Tuning a minibinder against 5-formyltetrahydrofolate cyclo-ligase

The target is 5-formyltetrahydrofolate cyclo-ligase from Sphingomonadales.

Target sequence: MSDDTDKATLRAIARQRRRAFVASLDPLAHRLAFKVIPSPLARRLADAQVVALYMGLDDEAPAQRLAAPLQAMGKTLALPRVLDRLGSMDFLSWRPEDRLFPGLFGTSHPEPTGDPVTPDVIVAPLIGFDRAMNRLGQGGGYYDRVFARYPDALRLGLAWSVQEHDDLPADPWDLPLNLILTEVELIEGYEA

Starting minibinder: MAKKKISEKMAIFLAMLLRQSDDDFDEDLEELIGLMDPEKDPEAVEKLREALRAEQEAKRRRQ

Modelled complex:
Amino acid sequence: MSDDTDKATLRAIARQRRRAFVASLDPLAHRLAFKVIPSPLARRLADAQVVALYMGLDDEAPAQRLAAPLQAMGKTLALPRVLDRLGSMDFLSWRPEDRLFPGLFGTSHPEPTGDPVTPDVIVAPLIGFDRAMNRLGQGGGYYDRVFARYPDALRLGLAWSVQEHDDLPADPWDLPLNLILTEVELIEGYEA
Amino acid sequence: MAKKKISEKMAIFLAMLLRQSDDDFDEDLEELIGLMDPEKDPEAVEKLREALRAEQEAKRRRQ
Repeated sequence: MSDDTDKATLRAIARQRRRAFVASLDPLAHRLAFKVIPSPLARRLADAQVVALYMGLDDEAPAQRLAAPLQAMGKTLALPRVLDRLGSMDFLSWRPEDRLFPGLFGTSHPEPTGDPVTPDVIVAPLIGFDRAMNRLGQGGGYYDRVFARYPDALRLGLAWSVQEHDDLPADPWDLPLNLILTEVELIEGYEA
Repeated sequence: MAKKKISEKMAIFLAMLLRQSDDDFDEDLEELIGLMDPEKDPEAVEKLREALRAEQEAKRRRQ
């Protein structure tokens, strides 16, 4: 089976597992998930100025819930803007009260009233992850390109625990995540 | 009963995180405890009760 076919199958399975998990989750548990930053993560973010979030859609882990605690830590928030069909993105500063505007491919972004910002931390969506810190994205390569464009940024994956897989396929040019936060734990890179 | 679920691991993690927060979570903690089966999830129930007691004590100290 080709590598592209394998990833497409994994994405379909993972999306269904995520959908089922979120549908069964108690509304209170869902509301409280991701509202508080664990102390170890806060320490990793201490020197960061700009944290790029994403707006969680559908069953995605809702990264926007991190906005309030990050603002309380004095961080500038940003959201991605898709620039072209080749998968280029930059980041625009954003506050939770700001209106969002439609962008390419069904995305949304803040009003582009200023220069793009350079993130120190990128909170990335994912379809799956593994304990080797590999990420399975939605297939367009957007965050792989973002990681390459901002190689000094801390790469934080945000996920529901059911998105964990064993031994995801990893391309040698893809950068692994540094941290993964789920509703049940903070995962830091593996130590041998 | 058509009750939605919360896992033991999630309940323990939430209890730890809510204890870090300055916000008032007494009612949320009571409701979370009610979602757990104390025979199946004794550690989670105890962690949530500890979080509730700590929050109630912190409220008294603020007065």

Every structure and every change in binding described here comes from computation, and none has been measured.

Imagine the starting binder with just one substitution, K5Y. How does its affinity compare? It is predicted to be higher, and this mutant becomes the current lead. The binder's K5, in the loop before helix 1, forms backbone hydrogen bonds with target S24 and D26, whereas Y5 has no stable contact. Elsewhere, binder Q20 gains a hydrogen bond to the backbone of target S39, and binder D22 gains a salt bridge to target K35. The benefit may therefore be indirect, since the tyrosine's own contacts do not explain it.

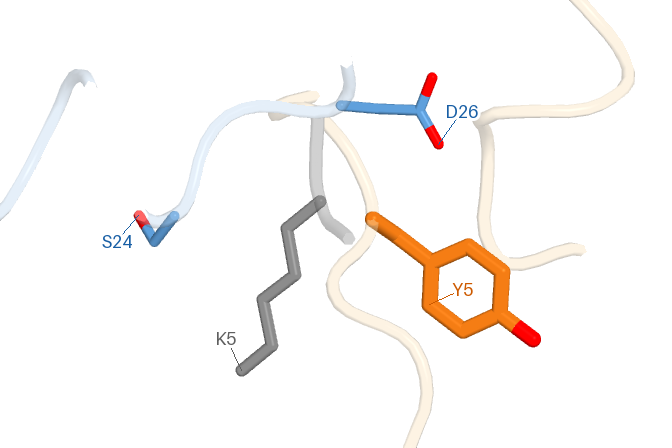
K5Y beside target S24 and D26, with the old side chain in gray, the new one in orange and target residues in blue. These views use one predicted model apiece and draw its polar contacts as dashes; only those that persist from model to model count as bonds in the text.

Is there any binding benefit from L17A? None is predicted, and the mutant does worse than the current lead. In helix 1, L17 rests against target V36 and P38. With alanine, the binder shifts and this position meets target L32 instead. A methyl group is probably too short to cover the nonpolar patch that leucine reaches.

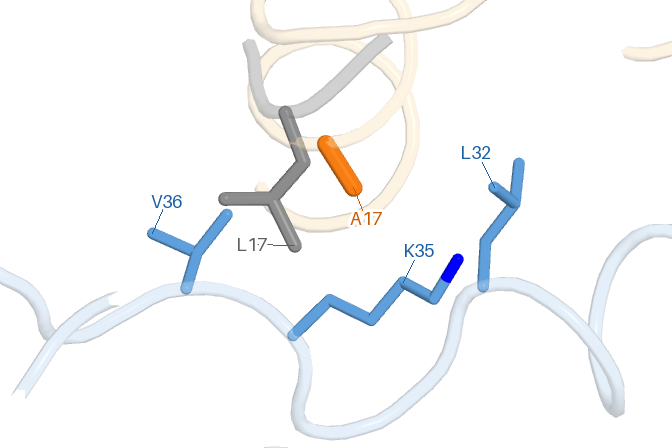
L17A near target L32, K35 and V36, with the old binder laid onto the new pose.

Should I6V/Q20E/F25Y be kept or cut? Cut, because predicted binding worsens sharply. The binder's Q20, at the end of helix 1, hydrogen bonds to target S39 and the backbone of I37 and S39, while E20 only grazes S39. In the binder's loops, V6 stays marginal and Y25 meets target L32 and K35, where F25 has no lasting contact. Any one substitution is hard to blame when all three arrive together.

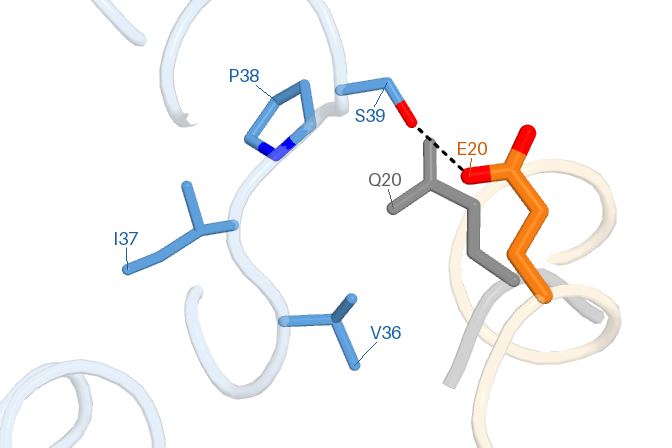
Q20E beside target V36, I37, P38 and S39.

Suppose the current lead carries M10Q/L17K/L18A. What happens to its affinity? It is predicted to fall steeply, and no reliable bound pose emerges. All three original helix 1 residues make hydrophobic contacts: M10 with target L25, A29, E183 and V184, L17 with V36 and P38, and L18 with L32. Making them polar, charged and small, respectively, probably strips away much of the binding face.

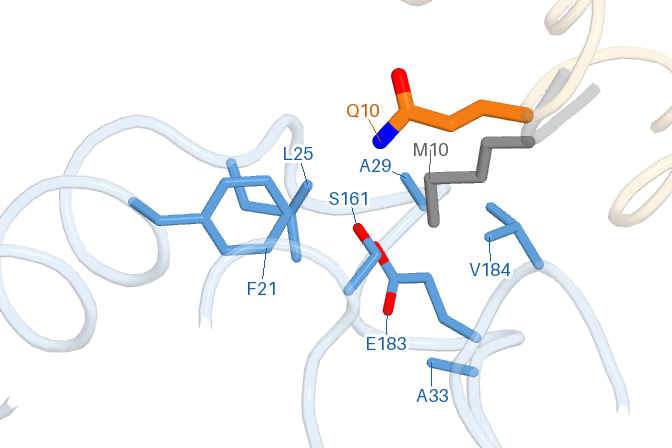
M10Q among target L25, A29, A33, E183 and V184.

Does L14W help binding? No, it is a large predicted liability. The binder's L14, in helix 1, lies against target L32, and the mutant cannot be placed on the target with confidence. Tryptophan is also hydrophobic, so the likely trouble is fitting its broad, rigid ring into a space that suits leucine.

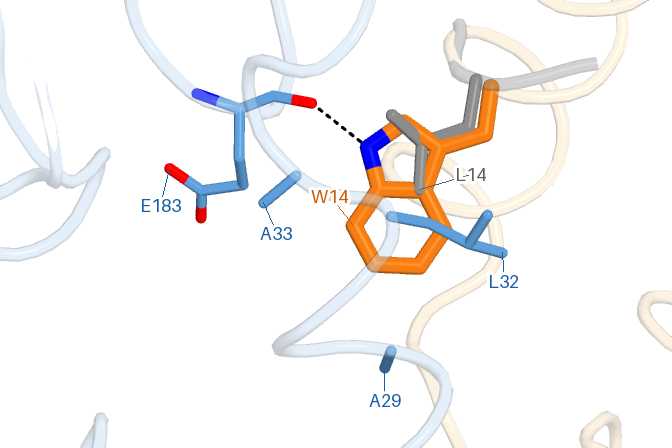
L14W near target A29, L32, A33 and E183.

What is the call on M10H/R19Y/D22E? Cut, as modelled binding is far worse and the pose is uncertain. In the current lead, M10 sits in a largely nonpolar site, R19 has no steady partner, and loop residue D22 pairs with target K35. Glutamate preserves that charge, which makes the polar histidine ring a plausible culprit, though its effect is not isolated.

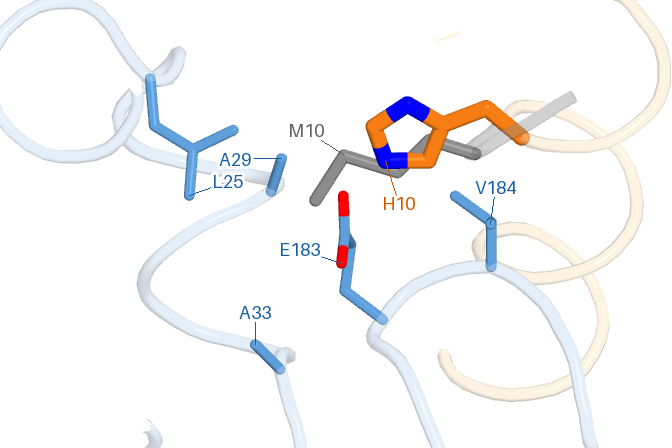
M10H among target L25, A29, A33, E183 and V184.

Picture a mutant that differs from the current lead only by I6V. Where does its affinity land? It is predicted to be comparable, so I6 stays. This loop residue just brushes target L25 and A29, and valine still brushes A29. Trimming a carbon from so peripheral a side chain appears to cost little.

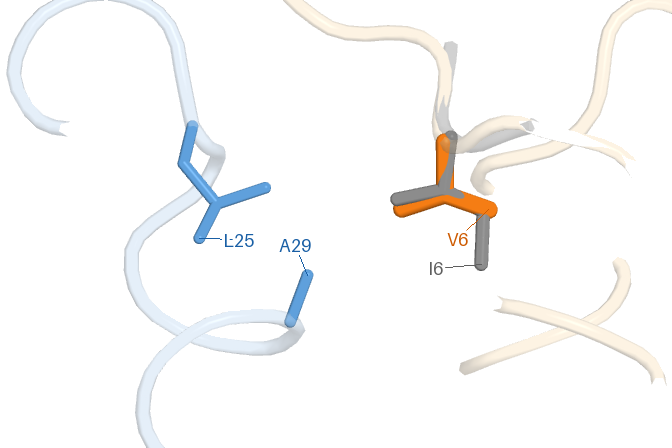
I6V beside target L25 and A29.

Is anything gained from M10L/R19E/A58L? No, predicted binding suffers badly, and the mutant has no dependable pose. Of these binder positions, only M10 steadily touches the target, unlike R19 in helix 1 and A58 in helix 3. Branched leucine may fit less well than flexible methionine, but the charge reversal at 19 or the added bulk at 58 could also matter.

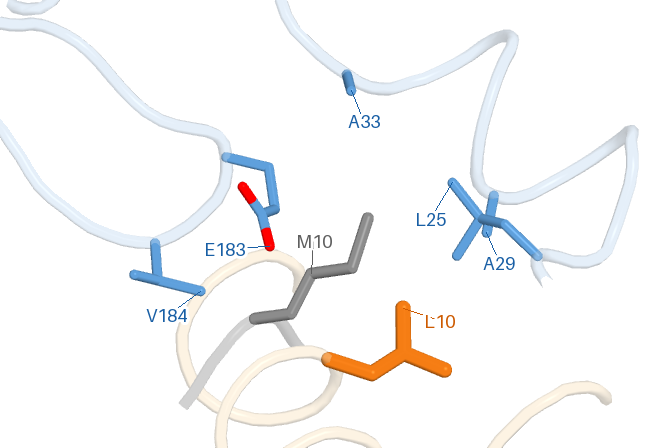
M10L near target L25, A29, A33, E183 and V184, with the mutant laid onto the earlier design's pose.

Does S7V/L14S/D22W stay or go? It goes, with much weaker predicted binding and a different pose. Binder position 7 loses its faint contact with target V184, and S14 does not hold target L32 as leucine does. The binder's W22 lies against target P38 and P40, replacing the salt bridge to K35. That new packing apparently cannot make up for the hydrophobic contact and charge pair given up.

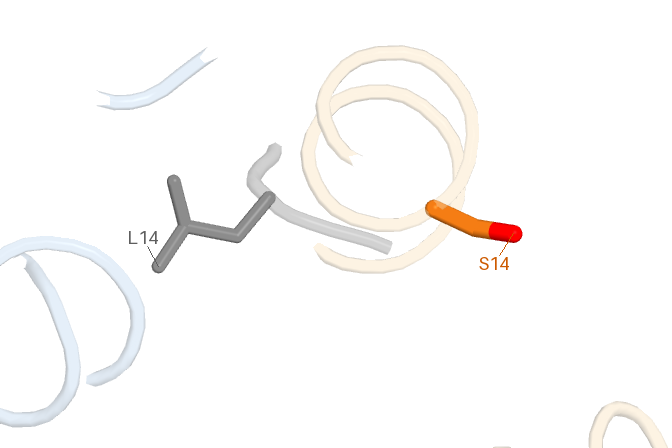
L14S with the old binder laid onto the new pose and no target residue close enough to draw.

How would a version with I6R/F13M/L35M compare? Its computed affinity is far lower, with no trustworthy pose. Binder I6 is peripheral, but F13 in helix 1 spreads across target L181, E183, V184 and E185, and L35 in helix 2 meets target D26, L28 and A29. Both methionines remain nonpolar, which hints that shape matters here, although the new arginine may share the blame.

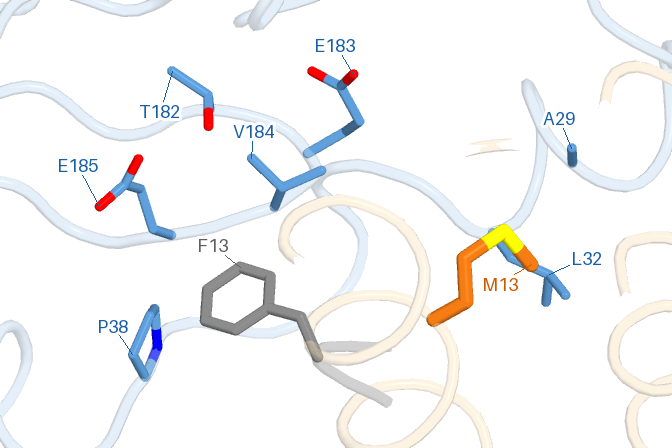
F13M near target T182, E183, V184 and E185, with the mutant laid onto the earlier design's pose.

Does binding benefit from K4N/M10V/F13K? No, the prediction is a heavy loss, and the bound arrangement is unresolved. Binder K4 touches only target S24, whereas M10 and F13 sit a helical turn apart and both cover target E183 and V184. Shortening one and replacing the other's aromatic ring with a charged chain probably breaks up their shared hydrophobic patch.

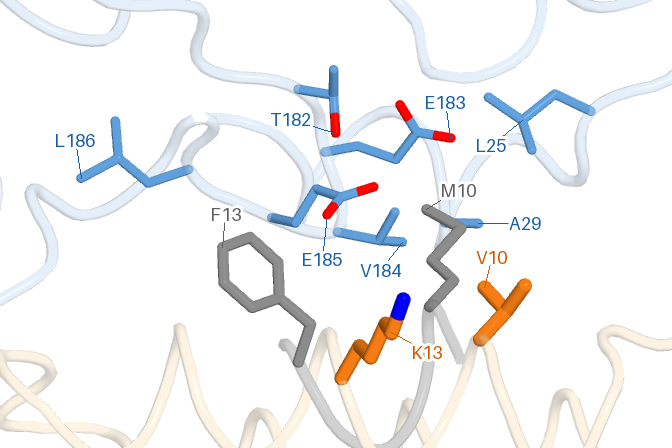
F13K and M10V near target L25, A29 and T182 through L186.

Is D28G one to keep, cut or shrug at? Cut, since expected binding drops a long way and no convincing pose remains. From helix 2, D28 forms salt bridges with target R31 and K35 and touches target L32. Glycine removes the carboxylate that complements those positive charges, and its flexibility may also loosen the helix.

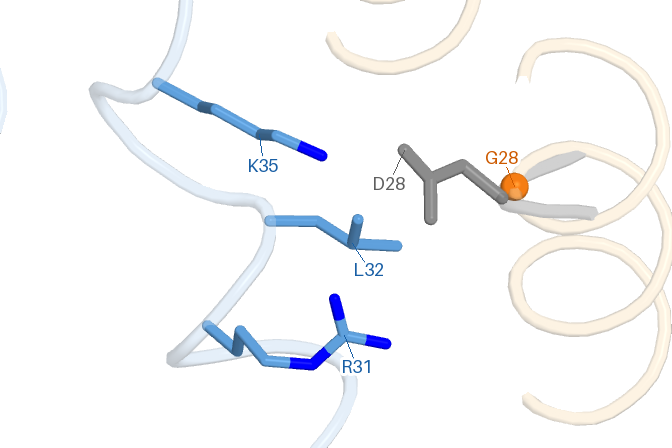
D28G beside target R31, L32 and K35, with the mutant laid onto the earlier design's pose.

Consider L17V on its own. How does affinity respond? It is predicted to be much lower, and the binder's placement becomes uncertain. Valine is shorter than leucine and less favorable in a helix, so it may fail to reach target V36 and P38. Together with L17A, this suggests that the position needs length as well as nonpolar character.

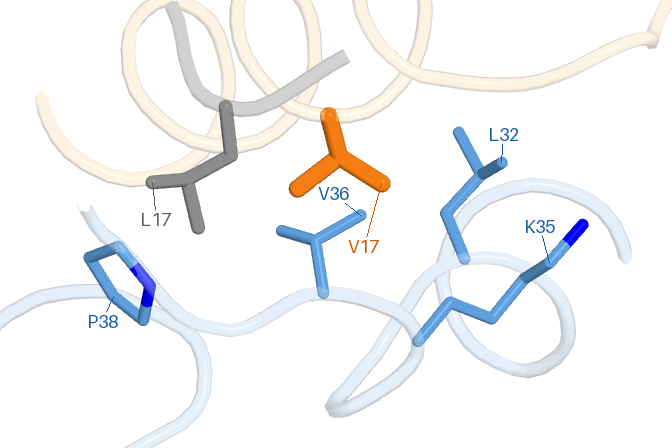
L17V near target L32, K35, V36 and P38.

Is there an advantage in M10I/F13K/E31D? None, as it is a severe liability in the prediction and yields no reliable pose. The binder's M10 and F13 are again replaced together, while E31 in helix 2, which forms a salt bridge with target R31, is shortened. Disrupted hydrophobic packing is a likely cause, but the three effects cannot be separated.

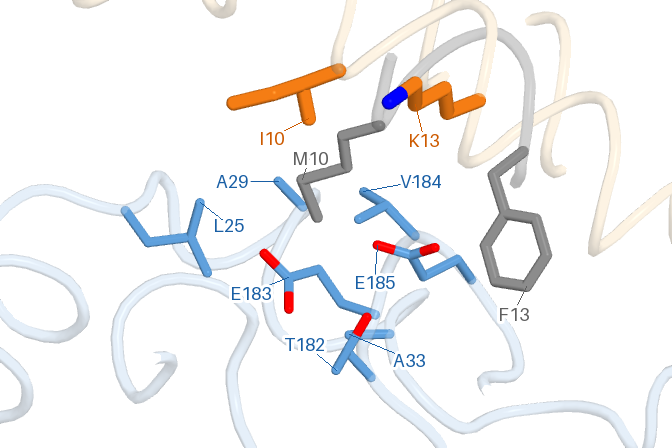
F13K and M10I near target L25, A29, A33 and T182 through E185.

What is the verdict on Q20E/F25Y/E55K? Keep, because predicted binding improves greatly, and this mutant becomes the current lead. Binder E20 gives up glutamine's hydrogen bonds and only skims target S39. Binder Y25 settles against target L32 and V36, plausibly extending the hydrophobic face, and Y5 makes backbone hydrogen bonds with target S24 and D26. Position 55, in helix 3, has no steady target contact before or after.

The same Q20E/F25Y pair fares very poorly alongside I6V, which is neutral alone. E55K might act through overall charge or the binder's own fold, but the contacts do not explain the reversal.

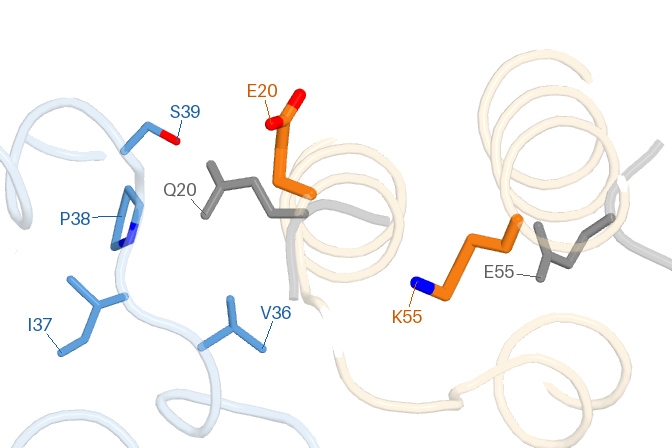
Q20E and E55K, with target V36, I37, P38 and S39.

Imagine the current lead with Y5K, which restores the original lysine. How does its affinity compare? It is predicted to be roughly unchanged, so Y5 stays. Either residue makes the same backbone hydrogen bonds with target S24 and D26, which probably explains why the side chain matters little in this background.

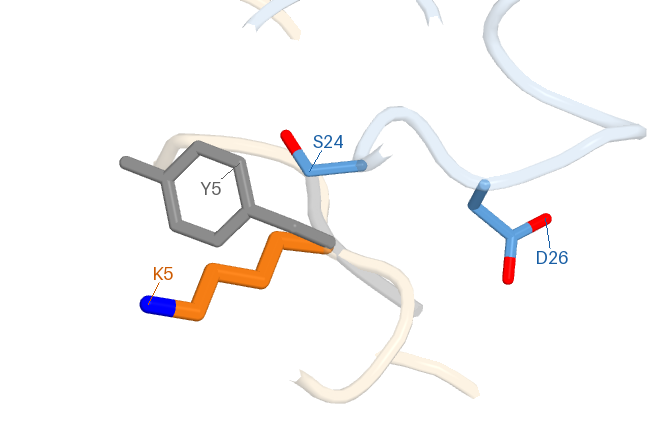
Y5K beside target S24 and D26.

The best design overall carries K5Y/Q20E/F25Y/E55K. It has a confidently modelled interface and is predicted to bind far better than the starting binder.

Final sequence: MAKKYISEKMAIFLAMLLRESDDDYDEDLEELIGLMDPEKDPEAVEKLREALRAKQEAKRRRQ

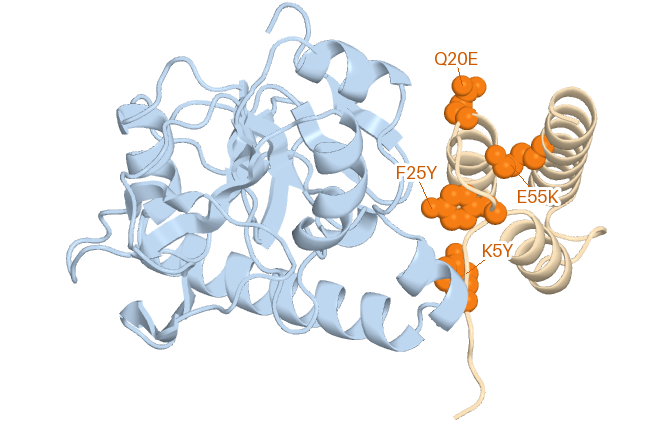
The whole final complex, with the target in pale blue, the binder in pale orange and side chains that differ from the start as orange spheres.

For this target, the predictions favor a binder with a closely fitted hydrophobic face on helix 1. The clearest cases are leucine at 14 against target L32 and leucine at 17 against target V36 and P38. Methionine at 10 and phenylalanine at 13, near target E183, also appear important, although they are changed only alongside other positions. On helix 2, aspartate at 28 is strongly preferred to glycine, even though the final model shows it against target L32 without its earlier salt bridges. The binder's E31, L32 and L35 cover target L28.

The predictions also favor tyrosine at binder position 25, against target L32 and V36, when it comes with E20 and K55. Position 5 binds through its backbone and accepts tyrosine or lysine in the final design. What the predictions argue against is shortening L17, enlarging L14 to tryptophan, putting glycine at 28, or bringing polar and charged side chains into the hydrophobic face of helix 1.